# Shaping a nanobody against the helices of an HdeA/HdeB family protein

A valine sits on a helix of the target, an HdeA/HdeB family protein, with polar and charged side chains close by. The starting nanobody covers this valine with aromatic rings and a methionine. All complexes described here are models, and every binding outcome is predicted from them rather than measured.

Target sequence: MRAIILALTMAMTTSSAMADETDDSHRLAVSGRDDYWNCLAREFPRESNKGLSERDFGALIAGACPSERQNFRVALVDFLGLQFPNNEAGANMTTANNAIALAQKDIVTAFARRRAAAK

Starting nanobody: QVQLQESGGGLVQAGGSLRLSCAASGFTVSSYSVGWYRQAPGKEREFVAWIFRNGTTSYADSVKGRFTISRDNAKNTVYLQMNSLKPEDTAVYYCARMYNDGGRLKLYWGQGTQVTVSS

Co-folded model of the target and the binder:
Amino acid sequence: MRAIILALTMAMTTSSAMADETDDSHRLAVSGRDDYWNCLAREFPRESNKGLSERDFGALIAGACPSERQNFRVALVDFLGLQFPNNEAGANMTTANNAIALAQKDIVTAFARRRAAAK
Amino acid sequence: QVQLQESGGGLVQAGGSLRLSCAASGFTVSSYSVGWYRQAPGKEREFVAWIFRNGTTSYADSVKGRFTISRDNAKNTVYLQMNSLKPEDTAVYYCARMYNDGGRLKLYWGQGTQVTVSS
């Protein structure tokens, strides 16, 4: 059992506590990503959006779900700071913003594919 | 029991300054990332500023250069210094901390403090 093994190796007790904290922050980042994605995904089936061009849907998605976007950003930066303690704070923020942009791109791509298939 | 208590709101003329306080109990502010959100009438609650565990900070674009988040570990308090206030900054300001609820991201919220900026 991991807890028993770690107790037998006293030098790893701090590693176990840090691993638990990092696992916890990772779960928060995953939850934040899923909440943001699910919020963005609500725009996908909306009738008012069916006539939008890919570009106009992209603009709508970029502004959508601001609270979920921020919760994901801060949870991800918090996790990255624990997982990679030697990273500069600016690097972690850049990584989080790129993950946000990727989520937006993914839902816009799915929208464009669904539009093309419906023809 | 985790509690966040905001204070320092009020009525101020455009161009003025206010300093908001978030007194925390039930946790140590230096061990958690803590932030400020705001909600204007008829709008969704939006991110304002965040201070991470390692002391780095993040700001919404609309407040960069005007607002500063900080913390005082001895008083277990997080501050938001708001300078060059604009009527658009009128909102209820909430202090927040993330927590893990069974793998789900949730936020502790304070009761809020009203900031009103007159022209």
């Amino acid at each position: 059992m991991r807890a028993i093994i770690l107790a037998l190796t006293m030098a790893m007790t701090t590693s176990s506590a840090m691993a638990d904290e990092t696992d916890d922050s990772h779960r928060l980042a995953v939850s934040g990503r899923d909440d943001y994605w699910n919020c963005l995904a609500r725009e996908f089936p909306r009738e008012s959006n069916k006539g939008l061009s890919e570009r106009d849907f992209g603009a709508l998605i970029a502004g959508a779900c601001p609270s979920e976007r921020q919760n994901f950003r801060v949870a991800l930066v918090d996790f990255l700071g624990l997982q990679f303690p030697n990273n500069e704070a600016g690097a972690n923020m850049t990584t989080a913003n790129n993950a946000i942009a990727l989520a937006q791109k993914d839902i816009v791509t799915a929208f464009a594919r669904r539009r093309a298939a419906a023809k | 029991q985790v509690q966040l208590q905001e204070s320092g709101g009020g009525l101020v003329q455009a161009g003025g300054s206010l300093r908001l306080s978030c007194a925390a109990s039930g946790f140590t502010v230096s061990s958690y990332s803590v932030g400020w959100y705001r909600q204007a009438p008829g709008k969704e609650r939006e991110f304002v500023a965040w201070i991470f565990r390692n002391g780095t900070t993040s700001y919404a674009d609309s407040v960069k250069g005007r607002f500063t988040i900080s913390r005082d570990n001895a008083k277990n308090t997080v501050y938001l210094q708001m300078n060059s206030l604009k009527p658009e900054d009128t909102a209820v300001y909430y202090c927040a901390r993330m927590y893990n609820d069974g793998g789900r991201l949730k936020l502790y919220w304070g009761q809020g403090t009203q900031v009103t900026v007159s022209s």

Residues are numbered sequentially along each chain, not by an antibody scheme. The valine is target V74, and binder W50, F52 and M98 rest against it. In the binder's CDR2 loop, F52 also reaches target V77 and M93, while R53 forms salt bridges with target E21 and D78. Binder S33, in CDR1, hydrogen-bonds to target D78, and CDR3 extends toward target D24, L28 and S31. The framework meets target S67, Q70 and N71.

Each mutant is built from and compared with the current lead, the best design so far, which at first is the starting nanobody.

## CDR2 and the acidic side of the site

The mutant F52W/R53N is predicted to bind far more weakly than the starting design. Tryptophan puts a larger ring where phenylalanine lies against target V74, V77 and M93, and asparagine lacks the charge that pairs with target E21 and D78. Either could be harmful, but the model finds no reliable pose from which to judge.

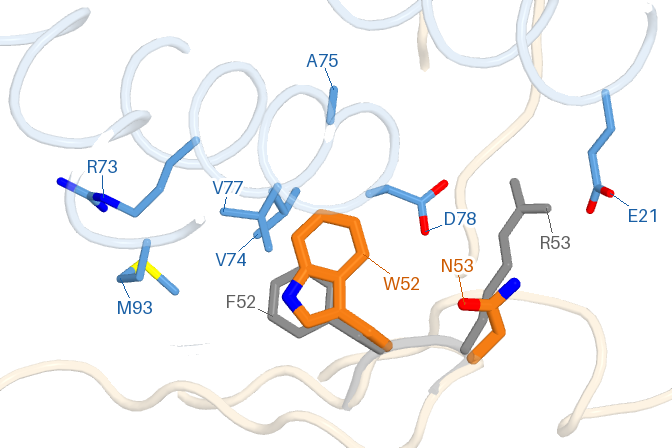
F52W/R53N is laid onto the earlier pose near target E21, V74, V77, D78 and M93, with old side chains gray, new ones orange and target residues blue. These views use one predicted model apiece and draw its polar contacts as dashes; the text goes by what most predictions agree on, which may be fewer bonds.

R53Q/R104Q also ranks far lower. Binder Q53 only grazes target D78 and L82, and the salt bridges are gone. Binder position 104 makes only glancing contacts before and after. The lost pairing at 53 is the likelier cause, although both substitutions remove positive charge near an acidic surface.

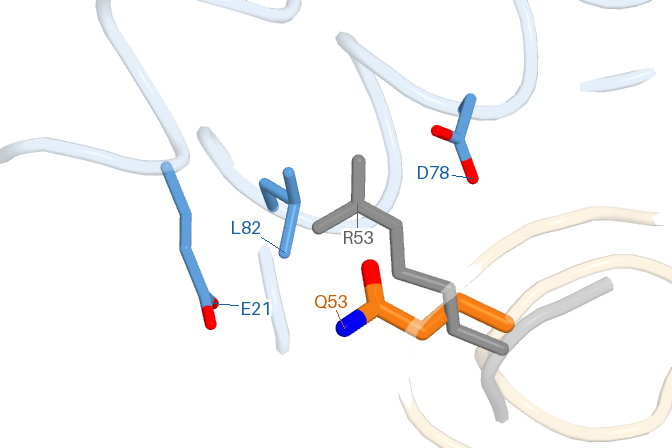
R53Q is shown with target E21, D78 and L82.

## CDR3 and its partners in CDR2

R53N/L105F is computed to be strongly unfavorable, and no dependable pose emerges. Besides removing binder R53, it replaces a leucine that fits against target L28 and N71 and whose backbone hydrogen-bonds to target S31. A rigid ring may fit poorly there, but the missing arginine could be explanation enough.

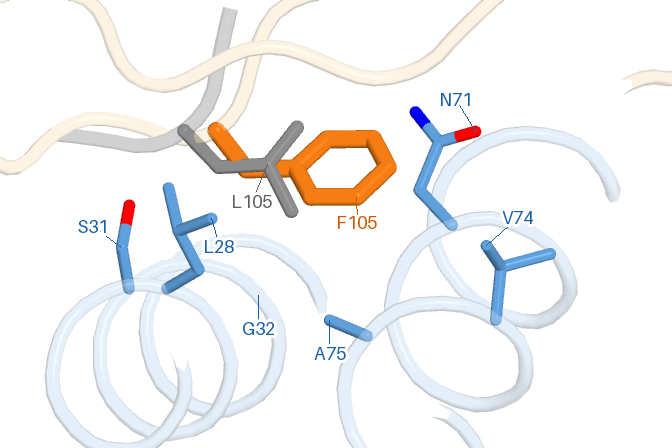
L105F is shown among target L28, S31, N71, V74 and A75.

With N100S/L105A, the nanobody is much less likely to bind, by the model. In the lead, binder N100 hydrogen-bonds to target D24, and both original side chains lean on target L28. Shortening them plausibly strips CDR3 of this support, though the mutant cannot be placed with confidence.

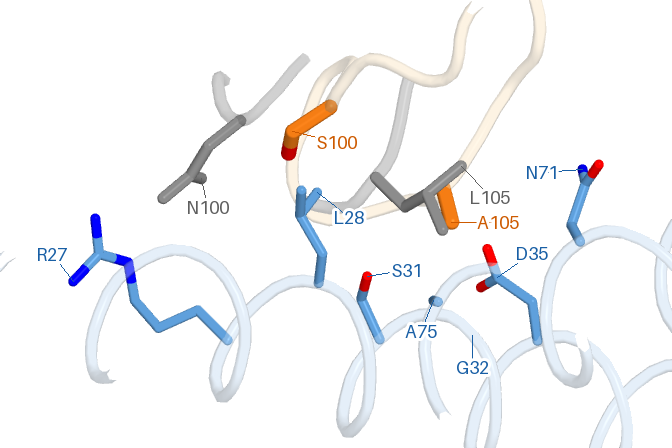
N100S/L105A is shown near target R27, L28, S31 and N71.

S58D/M98P is predicted to improve binding and becomes the current lead. Where serine merely brushes target M93, binder D58 rests against it and forms a salt bridge with target R73. Proline at binder position 98 gives up methionine's packing against target V74 and A75, keeping only light contact with V74 and D78, but it may restrain the base of CDR3.

Other contacts rearrange. The backbone of binder G103 hydrogen-bonds to target S31, binder R104 pairs with target D35, and binder L105 reaches target V74. Meanwhile binder Y37, R53 and N100 lose their polar links to target N71, D78 and D24, respectively. Neither substitution can be credited alone.

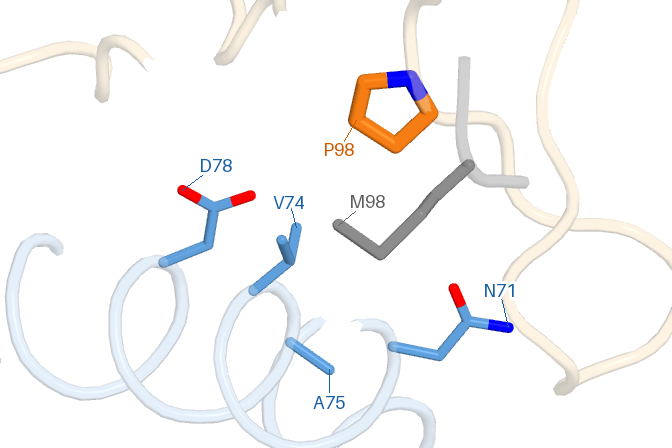
M98P is shown beside target N71, V74, A75 and D78.

## The hydrophobic patch and its polar rim

F52L/N100D is predicted to impair binding severely. Leucine removes the binder's ring from target V74, V77 and M93, while aspartate puts a charge at a position that lies against nonpolar target L28. Both are plausible costs, but there is no trustworthy pose to distinguish them.

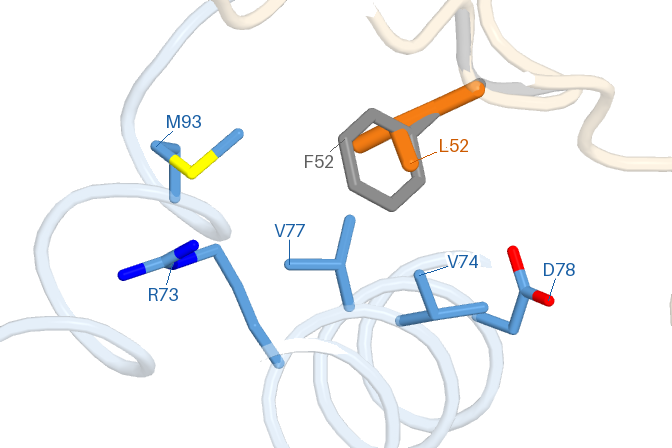
F52L is laid onto the earlier pose beside target V74, V77 and M93.

The mutant S33N/D58Y ranks lower than the lead. Binder N33 lacks serine's hydrogen bond to target D78, and binder Y58 lies against target R73 and M93 without the salt bridge. Binder R53 regains its pairing with target D78, but binder L105 loses its packing against target V74. Aromatic bulk apparently does not repay these losses.

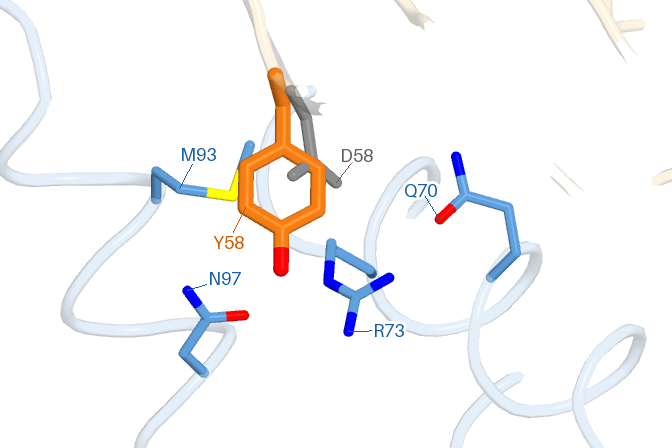
D58Y is shown with target Q70, R73, M93 and N97.

D58N/N100H is computed to be highly unfavorable. Binder N58 exchanges the salt bridge to target R73 for a hydrogen bond to target Q70 and stays against M93. Binder H100 still meets target L28, while binder L105 slips off target V74. These modest changes do not clearly explain so large a drop, or show which substitution causes it.

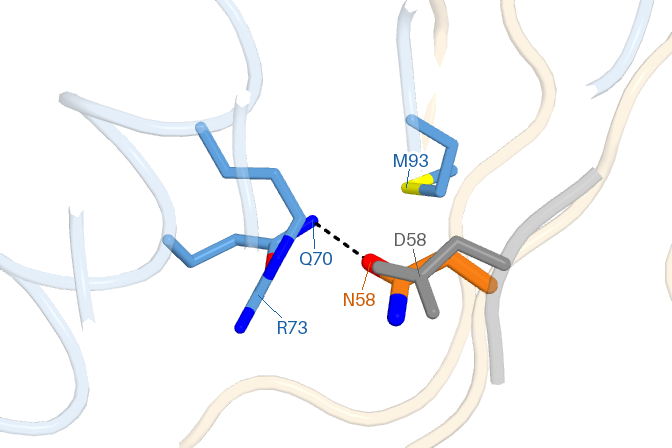
D58N is shown with target Q70, R73 and M93.

For F52L/T56S, the prediction is much weaker binding. Binder L52 keeps target V77 but loses V74 and M93, and binder S56 lacks even threonine's light contact with target A89, G90 and M93. The pose shifts, and binder G103 and L105 lose their holds on target S31 and V74, respectively. New contacts with target L28 and L82 evidently do not compensate. This part of CDR2 may help orient the whole nanobody.

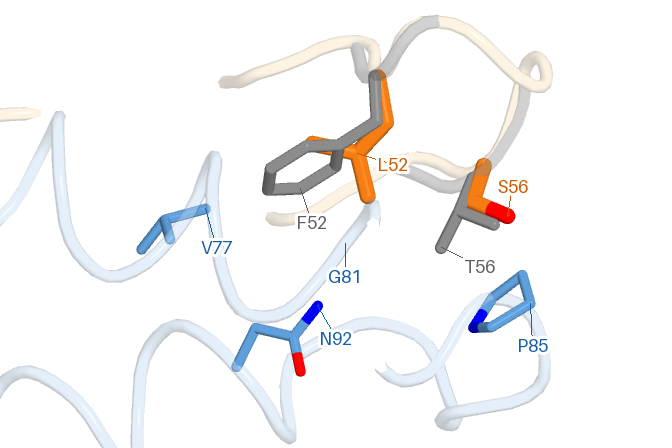
F52L/T56S is shown with the old binder laid onto the new pose, near target V77, G81, P85 and N92.

S33E/G103W leaves the nanobody far less likely to bind, by the model. With no reliable pose, the reasons are conjecture. Glutamate brings negative charge to a position that hydrogen-bonds to acidic target D78. Tryptophan replaces a glycine whose flexibility may let the binder backbone reach target S31.

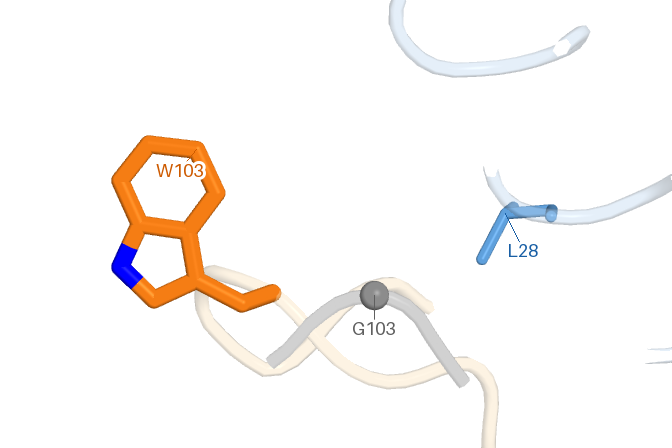
G103W is laid onto the earlier pose near target L28.

## CDR2 along the target loop and adjoining helices

N54D/T57R ranks higher, and both substitutions pass into the current lead. Their own contacts are slight: binder position 54 goes from no stable contact to skimming target A89 and G90, and position 57 only brushes target M93 either way. However, binder T56 now hydrogen-bonds to the backbone of target G90 and settles against M93, and binder R53 recovers its salt bridge to target D78. The benefit may be indirect, through better seating of CDR2.

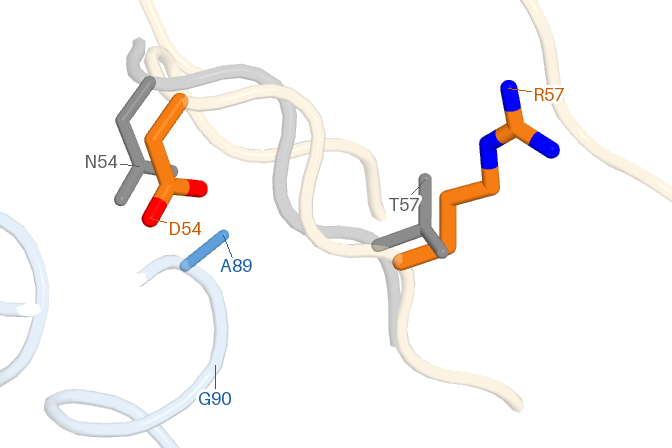
N54D/T57R is shown near target A89 and G90.

Y32T/D58N is predicted to bind more tightly and takes over as the current lead. Binder N58 replaces the salt bridge with hydrogen bonds to target Q70 and R73, and lies against R73 and M93. An amide suits such neighbors because it both donates and accepts hydrogen bonds. Binder position 32 has no stable target contact in either form, and binder R53 again loses its pairing with target D78.

D58N also occurs in the unfavorable D58N/N100H mutant. The contrast may reflect the partner substitution or the altered CDR2 around it, so the gain cannot be assigned to asparagine alone.

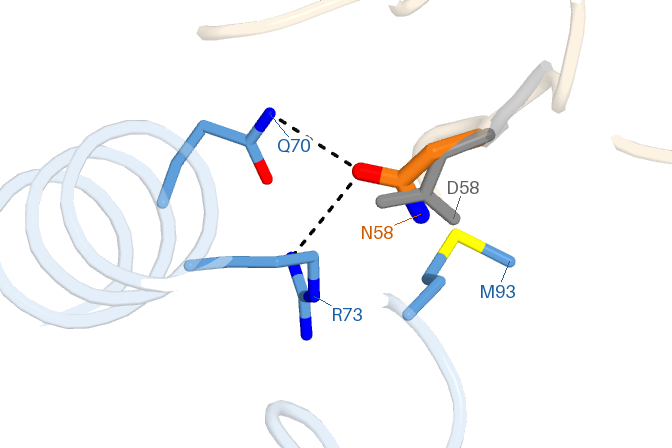
D58N is shown beside target Q70, R73 and M93.

F52N/N58S ranks far below this lead. Binder N52 hydrogen-bonds to target D78 and the backbone of V74 and still meets V77, but no longer covers V74 and M93. Binder S58 only grazes target Q70 and M93, and binder T56 loses its hold on target G90 and M93. The new polar bonds seem a poor exchange for the lost contacts.

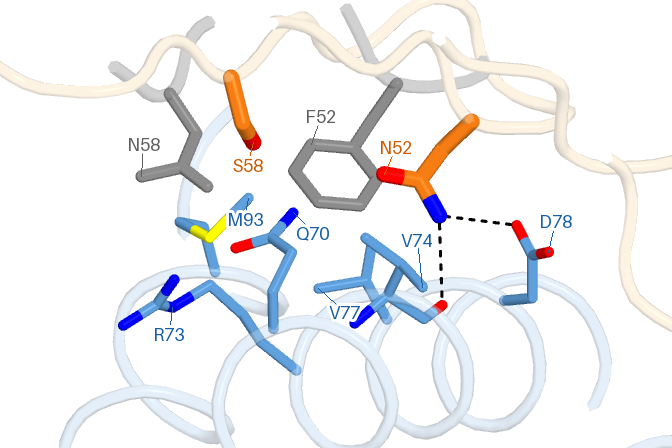
F52N/N58S is shown with target Q70, R73, V74, V77, D78 and M93.

F52L/N58D is predicted to impair binding greatly. Binder L52 retains target V74 and V77, and binder D58 bonds to target Q70 and pairs with R73, yet neither rests against target M93. Binder T56 also loses target G90 and M93. Since aspartate at 58 serves in earlier leads, suspicion falls mainly on the leucine.

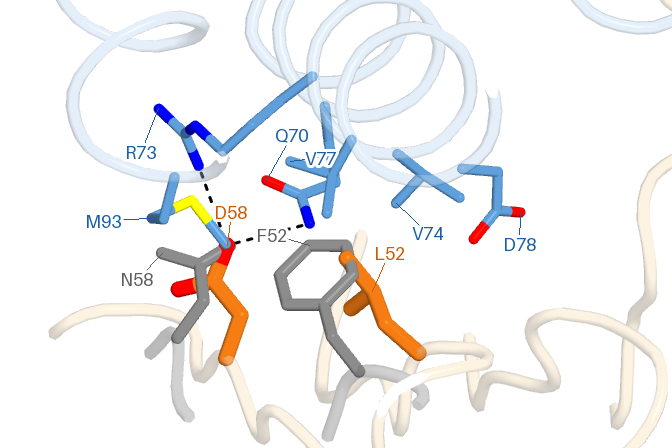
F52L/N58D is shown with target Q70, R73, V74, V77 and M93.

## The flanks and center of the interface

The model finds S33N/R104H much less likely to bind. Binder N33 gains a hydrogen bond to target D78, which serine only brushes in this lead, and binder R53 pairs with that aspartate again. Binder H104 touches target S31 but reduces the salt bridge with target D35 to a hydrogen bond. Binder T56 and P98 lose packing against target G90 and V74, respectively. Histidine, shorter and mostly neutral, may be a poor substitute for arginine, though N33 could share the blame.

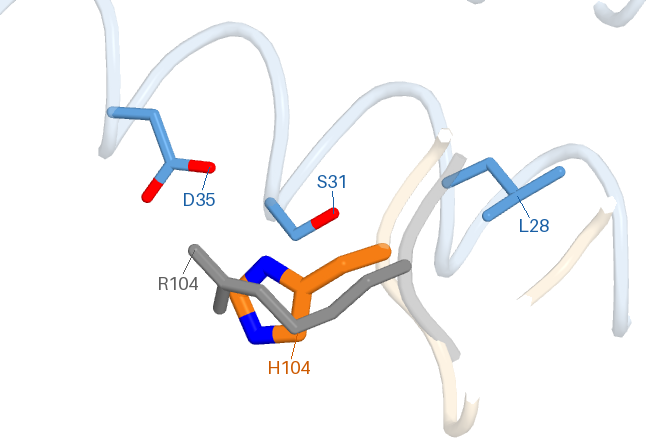
R104H is shown with target L28, S31 and D35.

F52Y/D54N is computed to be unfavorable, and the lead stands. Binder Y52 preserves the ring's contacts with target V74, V77 and M93 and adds a hydrogen bond to Q70. In the lead, binder D54 rests on target A89 and hydrogen-bonds to the backbone of G90, whereas binder N54 makes no lasting contact. Binder T56 also lets go of target G90. This suggests a cost at the target loop, although the tyrosine may contribute.

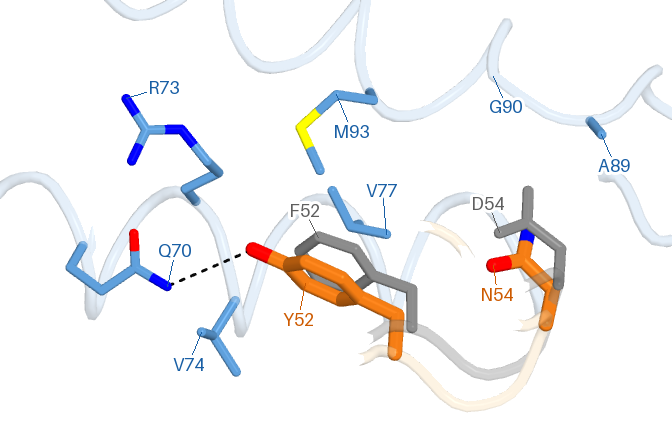
F52Y/D54N is shown with target Q70, V74, V77, A89, G90 and M93.

## The interface as a whole

The best design overall carries Y32T/N54D/T57R/S58N/M98P. It ranks far higher than the starting nanobody, and its interface is modeled with confidence.

Final nanobody: QVQLQESGGGLVQAGGSLRLSCAASGFTVSSTSVGWYRQAPGKEREFVAWIFRDGTRNYADSVKGRFTISRDNAKNTVYLQMNSLKPEDTAVYYCARPYNDGGRLKLYWGQGTQVTVSS

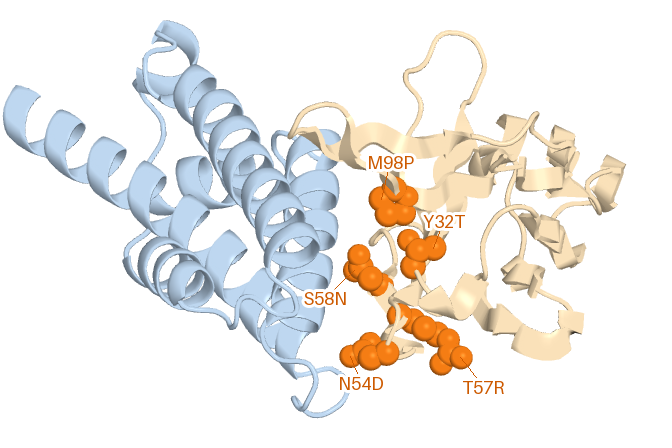
The final complex shows the target in pale blue and the binder in pale orange, with side chains that differ from the start as orange spheres.

The predictions favor aromatic cover for the hydrophobic patch, with binder F52 across target V74, V77 and M93, and binder W50, P98 and L105 also closing around target V74. At the edges they favor arginines, with binder R53 facing target E21 and binder R104 facing target D35. Along CDR2 they favor compact polar side chains: binder D54 and T56 at the backbone of target G90, and asparagine or aspartate at binder position 58 beside target R73. In CDR3, the preferred design keeps N100 against target L28 and the G103 backbone bonded to target S31.

The predictions disfavor mutants that remove the ring at binder position 52, neutralize either edge arginine, enlarge binder S33 or G103, or replace binder N100 or L105. Because every substitution is tested with a partner, these preferences remain inferences. They suggest that an extra hydrogen bond is seldom worth uncovering the hydrophobic patch or loosening CDR2 from the target loop.